# Substitutions in a minibinder against a PadR family transcriptional regulator

Target, a PadR family transcriptional regulator: MDETEWSSGWLRAVLPLVSLSILARGEAHGYVILRTLGSLGFGSVKGGTLYPFLARQQELGLVDHRWEIDSPGPARKVFWLTDRGRREFERLASEWRRLNTTVASALSHPTSEMEKK

Starting binder: GLSPRERRDLIDYLYARVADIYYFIRDLRPRIRDPRDRRIVNEAFALAARAMVALERGDLATAERLLRRIRRRMRDLSPDQYRIYSRLLDD

Modelled complex:
């Protein structure tokens, strides 16, 4: 069952915001991030998209990691936001709220009213 | 068989496992000095990359075979190197 719910353009645009929002709530290993994206309606995001994104965020200093070895089961890479990563998340979230309001306004604006101006 | 949801959950789980192996090796392999251990780790790295491709295509059987090959090959590492990877490879 394919859970492709959004066009790829929309997914690419919001993935940074949504992925960082998950880490803003607490540290998580990659499987938990994938499961959480699915539960939020982003099930079409696969590991092949998420893991290169996380690696890039590490290169940019927005995300850090440790290897969790004290828990039962296999060792796992656990990710969290750095201070820079939290600031970037807050910037993206603020920008998204403004974008959402702007798009909603544009979608409700009558065409005839635009032509009169 | 697995339901579509169970199959997707398994693919995501296995991808995370193999990706953890892949990125751990990527970060560590430049520091391996022993030529034999380096060859083994380079082979495991290539197998992990192939397993991730298989999982993106939904090919669970190939991915599971490749993961078994990774585990088997990594057992040939020197004891000090194997200790580094052993918890990453165990179920």
């Amino acid at each position: 069952m394919d859970e492709t719910e959004w066009s790829s353009g929309w997914l690419r645009a919001v993935l940074p915001l949504v992925s960082l929002s998950i880490l803003a709530r607490g540290e998580a290993h990659g499987y938990v991030i994938l499961r959480t994206l699915g539960s939020l309606g982003f099930g079409s995001v696969k590991g092949g998209t998420l893991y290169p994104f996380l690696a890039r965020q590490q290169e940019l200093g927005l995300v850090d990691h440790r290897w969790e070895i004290d828990s039962p089961g296999p060792a796992r890479k656990v990710f969290w936001l750095t201070d820079r990563g939290r600031r970037e998340f807050e910037r993206l979230a603020s920008e998204w709220r403004r974008l959402n309001t702007t798009v909603a306004s544009a979608l409700s604006h009558p065409t005839s009213e635009m032509e009169k101006k | 068989g697995l339901s579509p949801r169970e199959r997707r959950d398994l693919i995501d789980y296995l991808y995370a496992r193999v990706a953890d192996i892949y990125y751990f090796i990527r970060d560590l392999r430049p520091r391996i000095r022993d030529p034999r251990d380096r060859r083994i780790v380079n082979e495991a790295f290539a197998l992990a990359a192939r397993a991730m491709v298989a999982l993106e295509r939904g090919d669970l059987a190939t991915a599971e075979r490749l993961l078994r090959r990774i585990r088997r090959r990594m057992r040939d590492l020197s004891p000090d190197q194997y200790r580094i990877y052993s918890r990453l490879l165990d179920d």

Every structure and outcome here comes from computation, not from a laboratory measurement.

## D20→S

The starting binder is the first reference. Its D20, in helix 1, rests against target W67 and K77 and hydrogen-bonds to the K77 backbone. With serine here, computed binding goes down sharply, and the mutant has no reliable pose. Serine is uncharged and probably too short to make the same bond, so the reference keeps D20.

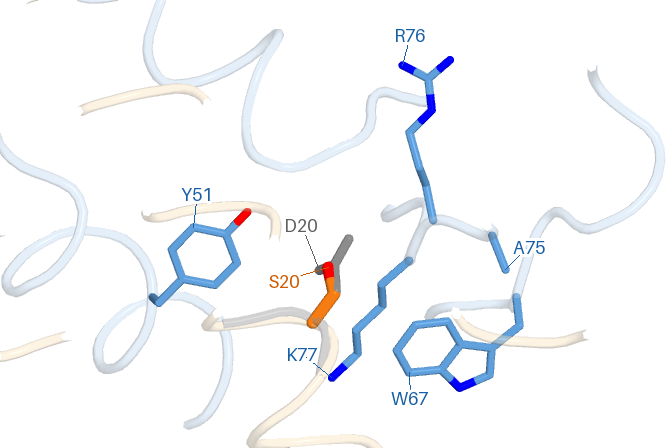
D20→S laid onto the reference pose, with the old side chain gray, the new one orange and target residues, including W67 and K77, blue. These views use one predicted model apiece and draw its polar contacts as dashes; the text goes by what most predictions agree on, which may be fewer bonds.

## A19→V

Binder A19, also in helix 1, sits against target Y51. Valine is predicted to be strongly deleterious and is not kept. No dependable complex emerges. The space beside the ring may fit only a methyl group, and β-branched valine also suits helices less well.

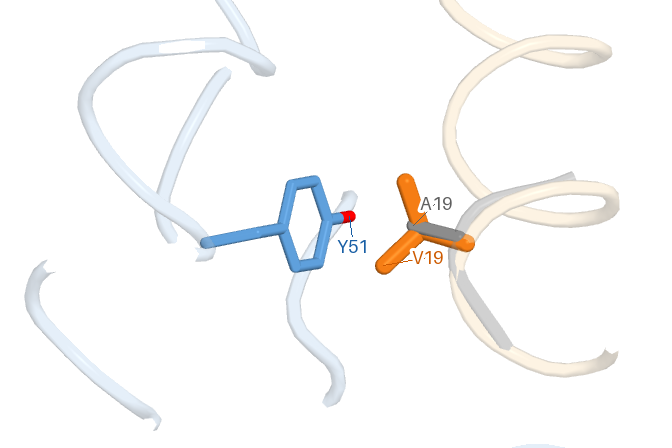
A19→V beside target Y51.

## E56→F

In binder helix 2, E56 only grazes target G48. Phenylalanine is predicted to be neutral, so the reference stands. The new ring lies against target W67 and I69, but the binder adopts a different pose, so these contacts cannot simply be counted as additions to the old interface.

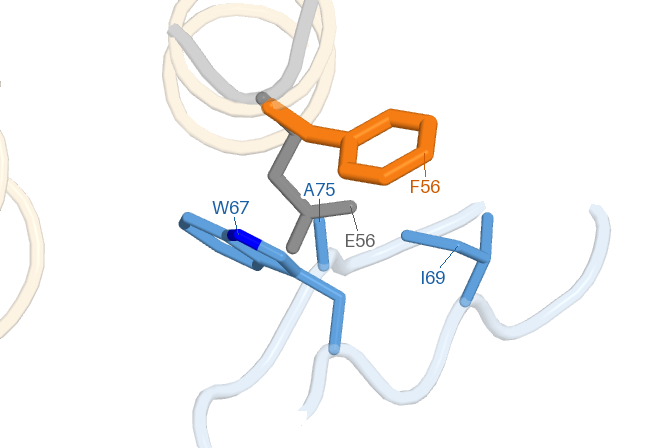
E56→F near target W67 and I69, with the old binder laid onto the new pose.

## Y23→D

Y23, in binder helix 1, leans on target Y51 and A55. The aspartate mutant is predicted to bind more tightly and becomes the reference. D23 instead contacts target W67 and K77, forming a salt bridge with the lysine. That pairing likely outweighs the lost aromatic packing, even though binder R26 now brings a positive charge near the same lysine.

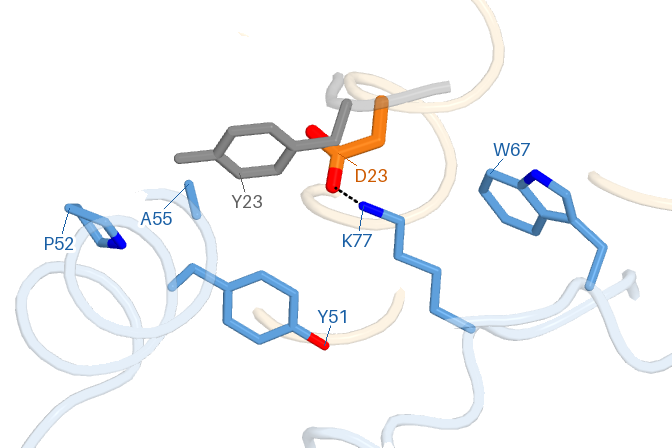
Y23→D among target Y51, A55, W67 and K77.

## D23→K

Lysine reverses the charge of binder D23, which touches target W67 and pairs with K77. The modelled interaction gets much weaker, and D23 stays. The mutant cannot be placed with confidence, but repulsion between the two lysines would fit the earlier gain from aspartate.

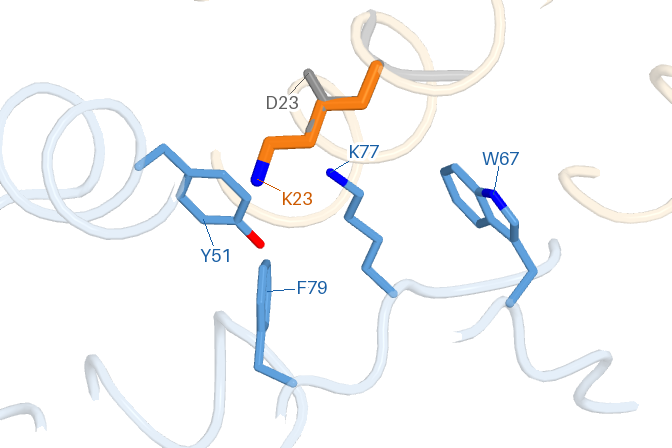
D23→K laid onto the reference pose near target W67 and K77.

## D20→G

Glycine removes the binder side chain that meets target W67 and bonds to the K77 backbone. This is computed to be highly unfavorable and is discarded. No clear binding mode remains, plausibly because glycine both loses those contacts and loosens the helix.

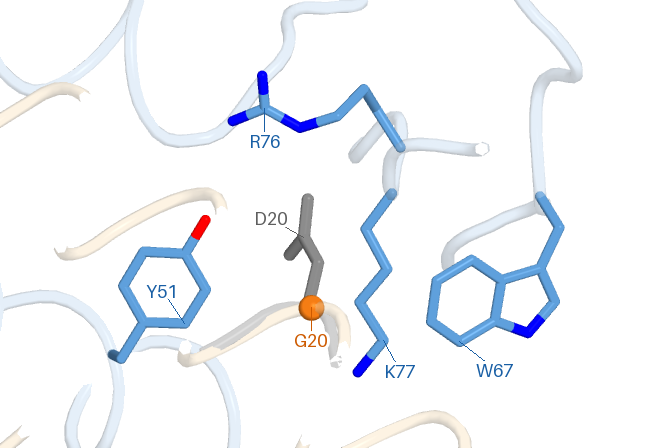
D20→G overlaid on the reference pose beside target W67 and K77.

## D12→I, Y13→V and D27→L

All three sites lie in binder helix 1: D12 contacts target Y31 and L34, Y13 meets target Y31, and D27 brushes target W67. The mutant is predicted to bind far more weakly, leaving the reference unchanged.

I12 keeps the old packing partners, while V13 and L27 make no lasting contact. Binder Y15 gains a hydrogen bond to the target G48 backbone, and binder R26 is no longer close to target K77, yet neither change compensates. Losing the Y13 ring may matter, but no substitution is isolated here.

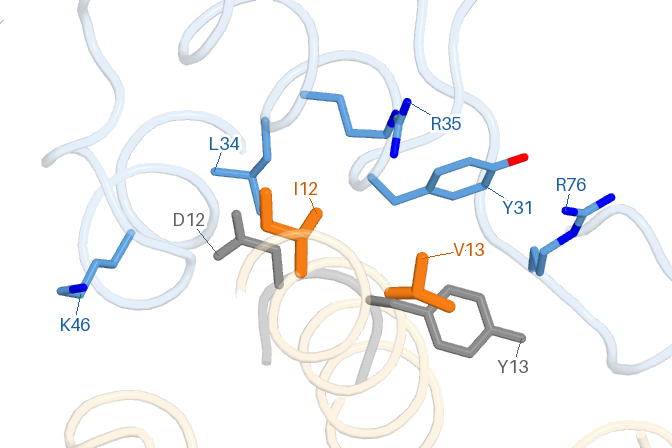
D12→I and Y13→V near target Y31 and L34.

## D12→F, R17→E and R26→F

Along binder helix 1, D12 lies against target Y31 and L34, R17 skims target P74, and R26 sits near the like-charged target K77. Computed binding goes down steeply, and none of the three is kept. Without a trustworthy pose, the contacts cannot show which is responsible.

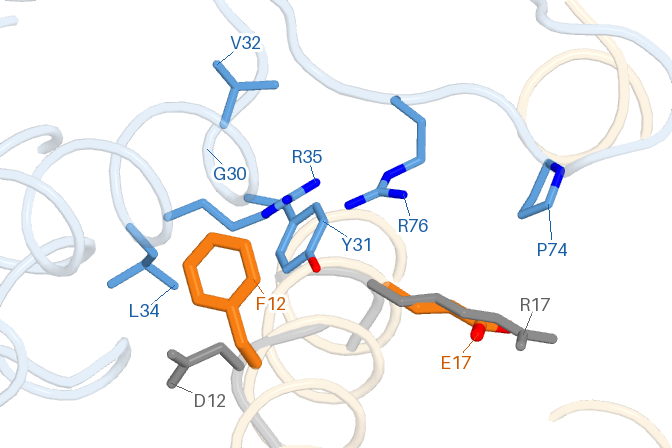
D12→F and R17→E laid onto the reference pose near target Y31, L34 and P74.

## A16→D

Binder A16, in helix 1, nestles against target Y31 and Y51. Aspartate is predicted to be severely deleterious, so alanine stays. The binder's placement becomes uncertain. A larger, charged group probably fits poorly against the two rings, where it would have to shed water.

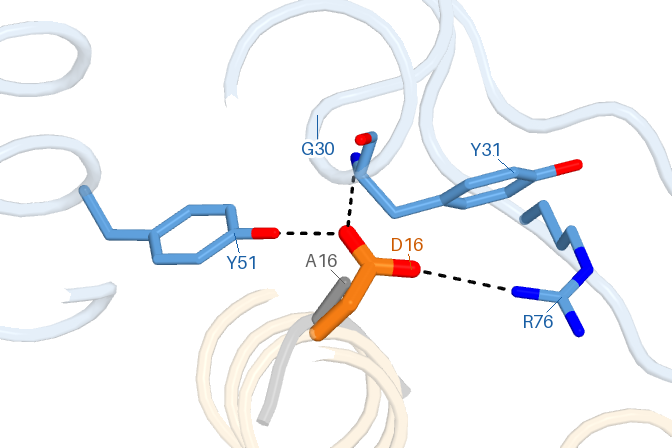
A16→D with target Y31 and Y51.

## D20→Q

Glutamine replaces the binder aspartate that contacts target W67 and the K77 backbone. The modelled interaction gets far weaker, and the reference holds. There is no convincing pose to inspect. Glutamine can hydrogen-bond but is longer and neutral, which suggests that polarity alone is not enough here.

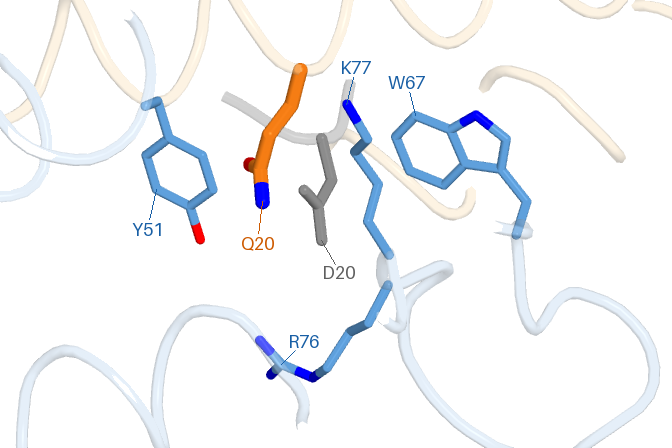
D20→Q beside target W67 and K77.

## A19→L

Leucine is placed where binder A19 meets target Y51. It is computed to be very unfavorable and is dropped. The mutant finds no well-defined pose. Since leucine favors helices, crowding now looks a better explanation than helix propensity for both this result and valine's.

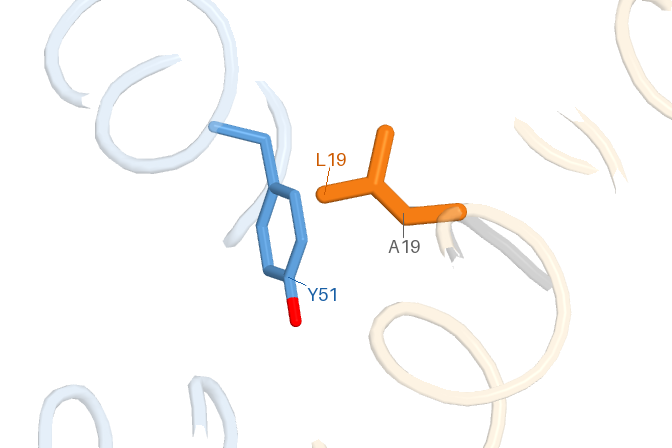
A19→L overlaid on the reference pose next to target Y51.

## R5→L, D20→Q and L88→W

In binder helix 1, R5 lightly touches target M1, and D20 engages target W67 and K77. In helix 4, L88 rests on target W67 and A75. This mutant is predicted to bind much more weakly and is set aside. Its pose is unresolved. D20→Q alone causes a large loss, so little can be learned about the other two substitutions.

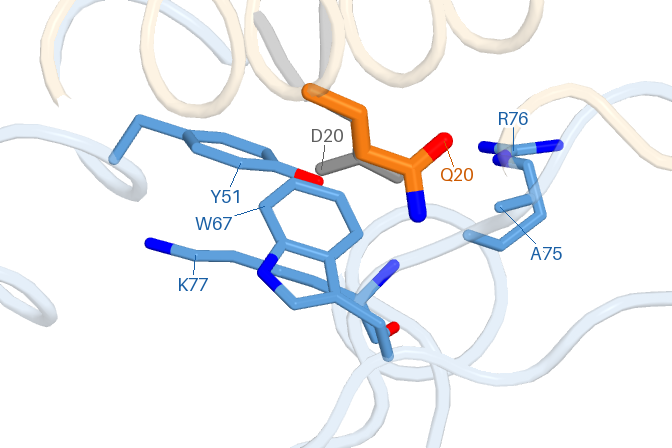
D20→Q from the triple mutant, laid onto the reference pose near target W67, A75 and K77.

## A16→N

Asparagine puts a neutral amide where binder A16 touches target Y31 and Y51. Computed binding goes down heavily, and A16 is retained. No reliable pose results. Charge alone therefore seems not to explain the aspartate result; added size or polarity fits both.

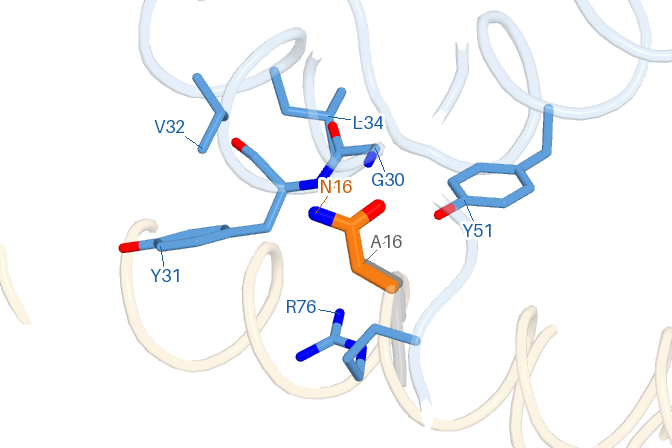
A16→N laid onto the reference pose by target Y31 and Y51.

## A19→E

Glutamate brings length and charge to the contact between binder A19 and target Y51. The substitution is predicted to be strongly deleterious and is not adopted. The complex is again poorly defined. Three different larger residues now behave alike, pointing to a lack of room.

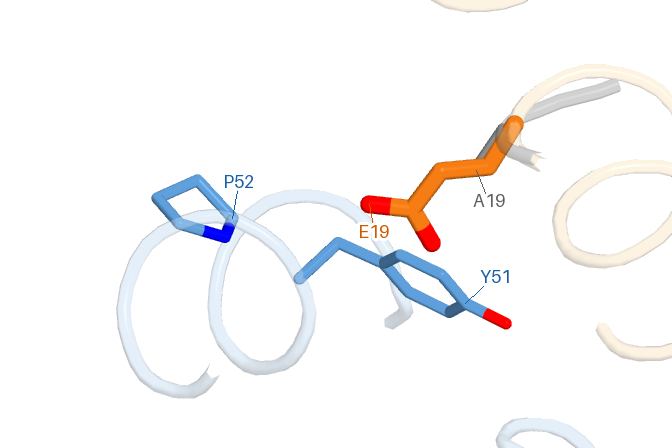
A19→E overlaid on the reference pose near target Y51 and P52.

## R8→E

Binder R8, in helix 1, pairs with target E3 in the starting design, but in the current reference it lies near the positive target K46. With glutamate, the modelled interaction gets stronger, and this mutant becomes the reference. Binder E8 and D12 both gain salt bridges to target K46. The reversal likely turns local repulsion into attraction.

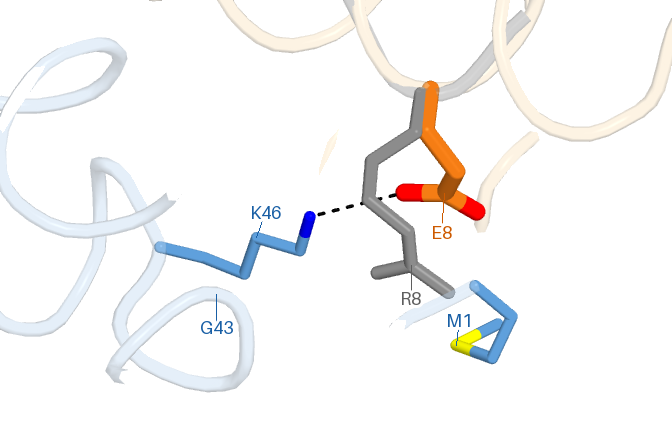
R8→E with target M1, G43 and K46.

## R5→E, R87→L and L88→I

Binder R5, in helix 1, now has no persistent target contact. In helix 4, R87 hydrogen-bonds to the backbone of target I69, S71 and G73, and its own backbone bonds to that of target A75. Binder L88 contacts target W67 and A75. Together, the substitutions are predicted to be beneficial, and all three enter the reference.

E5 still lacks a stable partner, L87 keeps only the backbone bond to target A75, and I88 retains leucine's partners. Elsewhere, binder D20 gains a hydrogen bond to target H29, and binder D27 gains one to target W67. Helix 1 may be seated better, but no single substitution can take the credit.

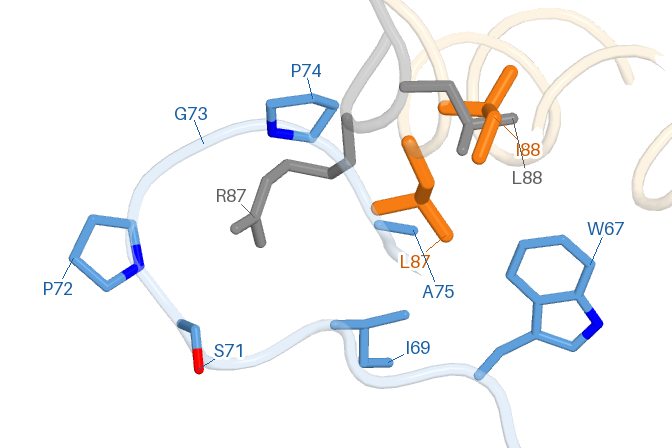
R87→L and L88→I near target W67, I69, S71, G73 and A75.

## D20→F

Binder D20 now bonds to target H29 as well as the K77 backbone, and still lies against target W67. Phenylalanine is computed to be highly unfavorable, so aspartate remains. No credible pose is found. The ring cannot make either hydrogen bond and probably crowds the site.

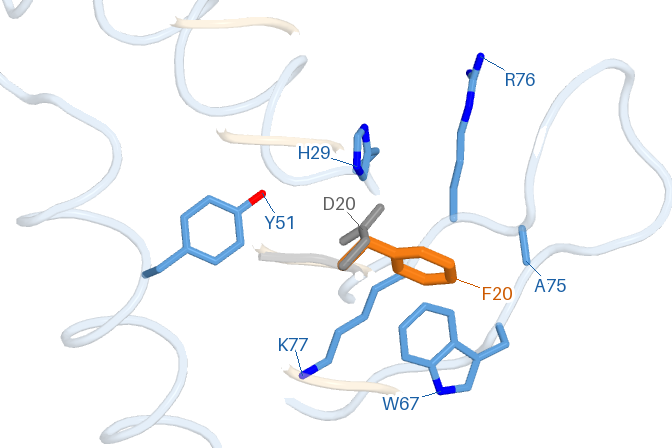
D20→F laid onto the reference pose among target H29, W67 and K77.

## A16→G, D20→G and L89→I

Binder A16 touches target Y31, and binder D20 engages target H29, W67 and K77. L89, in a loop at the binder's end, just reaches target P74. The mutant is predicted to bind far more weakly and is not kept. Its placement is uncertain. D20→G, damaging by itself earlier, could account for the loss, leaving the other two effects unknown.

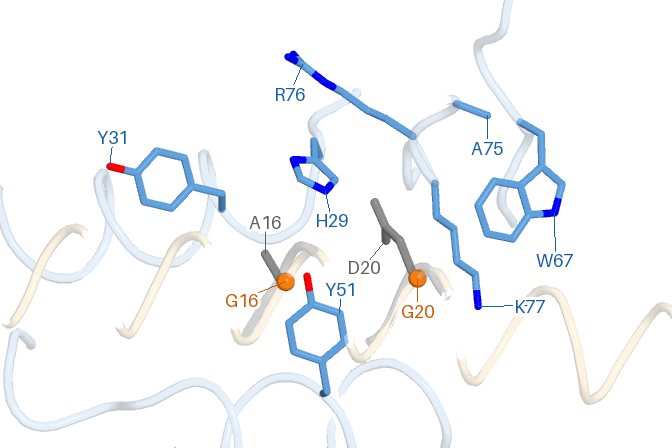
D20→G and A16→G laid onto the reference pose near target H29, Y31, W67 and K77.

## The resulting design and what the target wants

The best design combines R5→E, R8→E, Y23→D, R87→L and L88→I. Its modelled interface is well defined, and it is predicted to bind much more tightly than the start.

Final binder: GLSPEEREDLIDYLYARVADIYDFIRDLRPRIRDPRDRRIVNEAFALAARAMVALERGDLATAERLLRRIRRRMRDLSPDQYRIYSLILDD

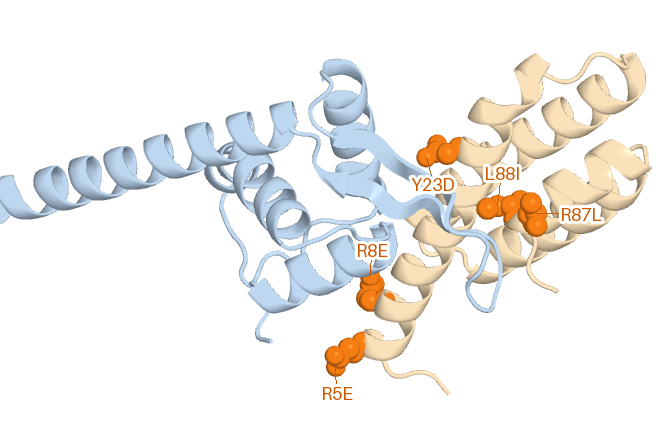
The final complex, with the target pale blue, the binder pale orange and the side chains that differ from the start as orange spheres.

Binder helix 1 carries most of the interface, and the predictions favor acidic side chains facing the target's lysines: E8 and D12 by target K46, and D23 by target K77. Positive residues at binder positions 8 and 23 fare worse. At position 20 they favor aspartate, which bonds to target H29 and the K77 backbone. Serine, glycine, glutamine and phenylalanine all bring large predicted losses there.

Against target Y31 and Y51, the predictions favor alanine at binder positions 16 and 19 over every larger residue tried. Binder Y13, Y15 and F24 supply aromatic packing on target Y31, Y51 and W67, respectively, though none is tested alone. In helix 4, the modelled interface retains a backbone bond from position 87 to target A75 and an aliphatic side chain at 88 against target W67 and A75.

Simply adding hydrophobic surface is not favored: phenylalanine at 56 is predicted to be neutral, and both largely hydrophobic triple substitutions within helix 1 strongly deleterious. The predictions instead favor matched charges, an intact D20 and small side chains at 16 and 19.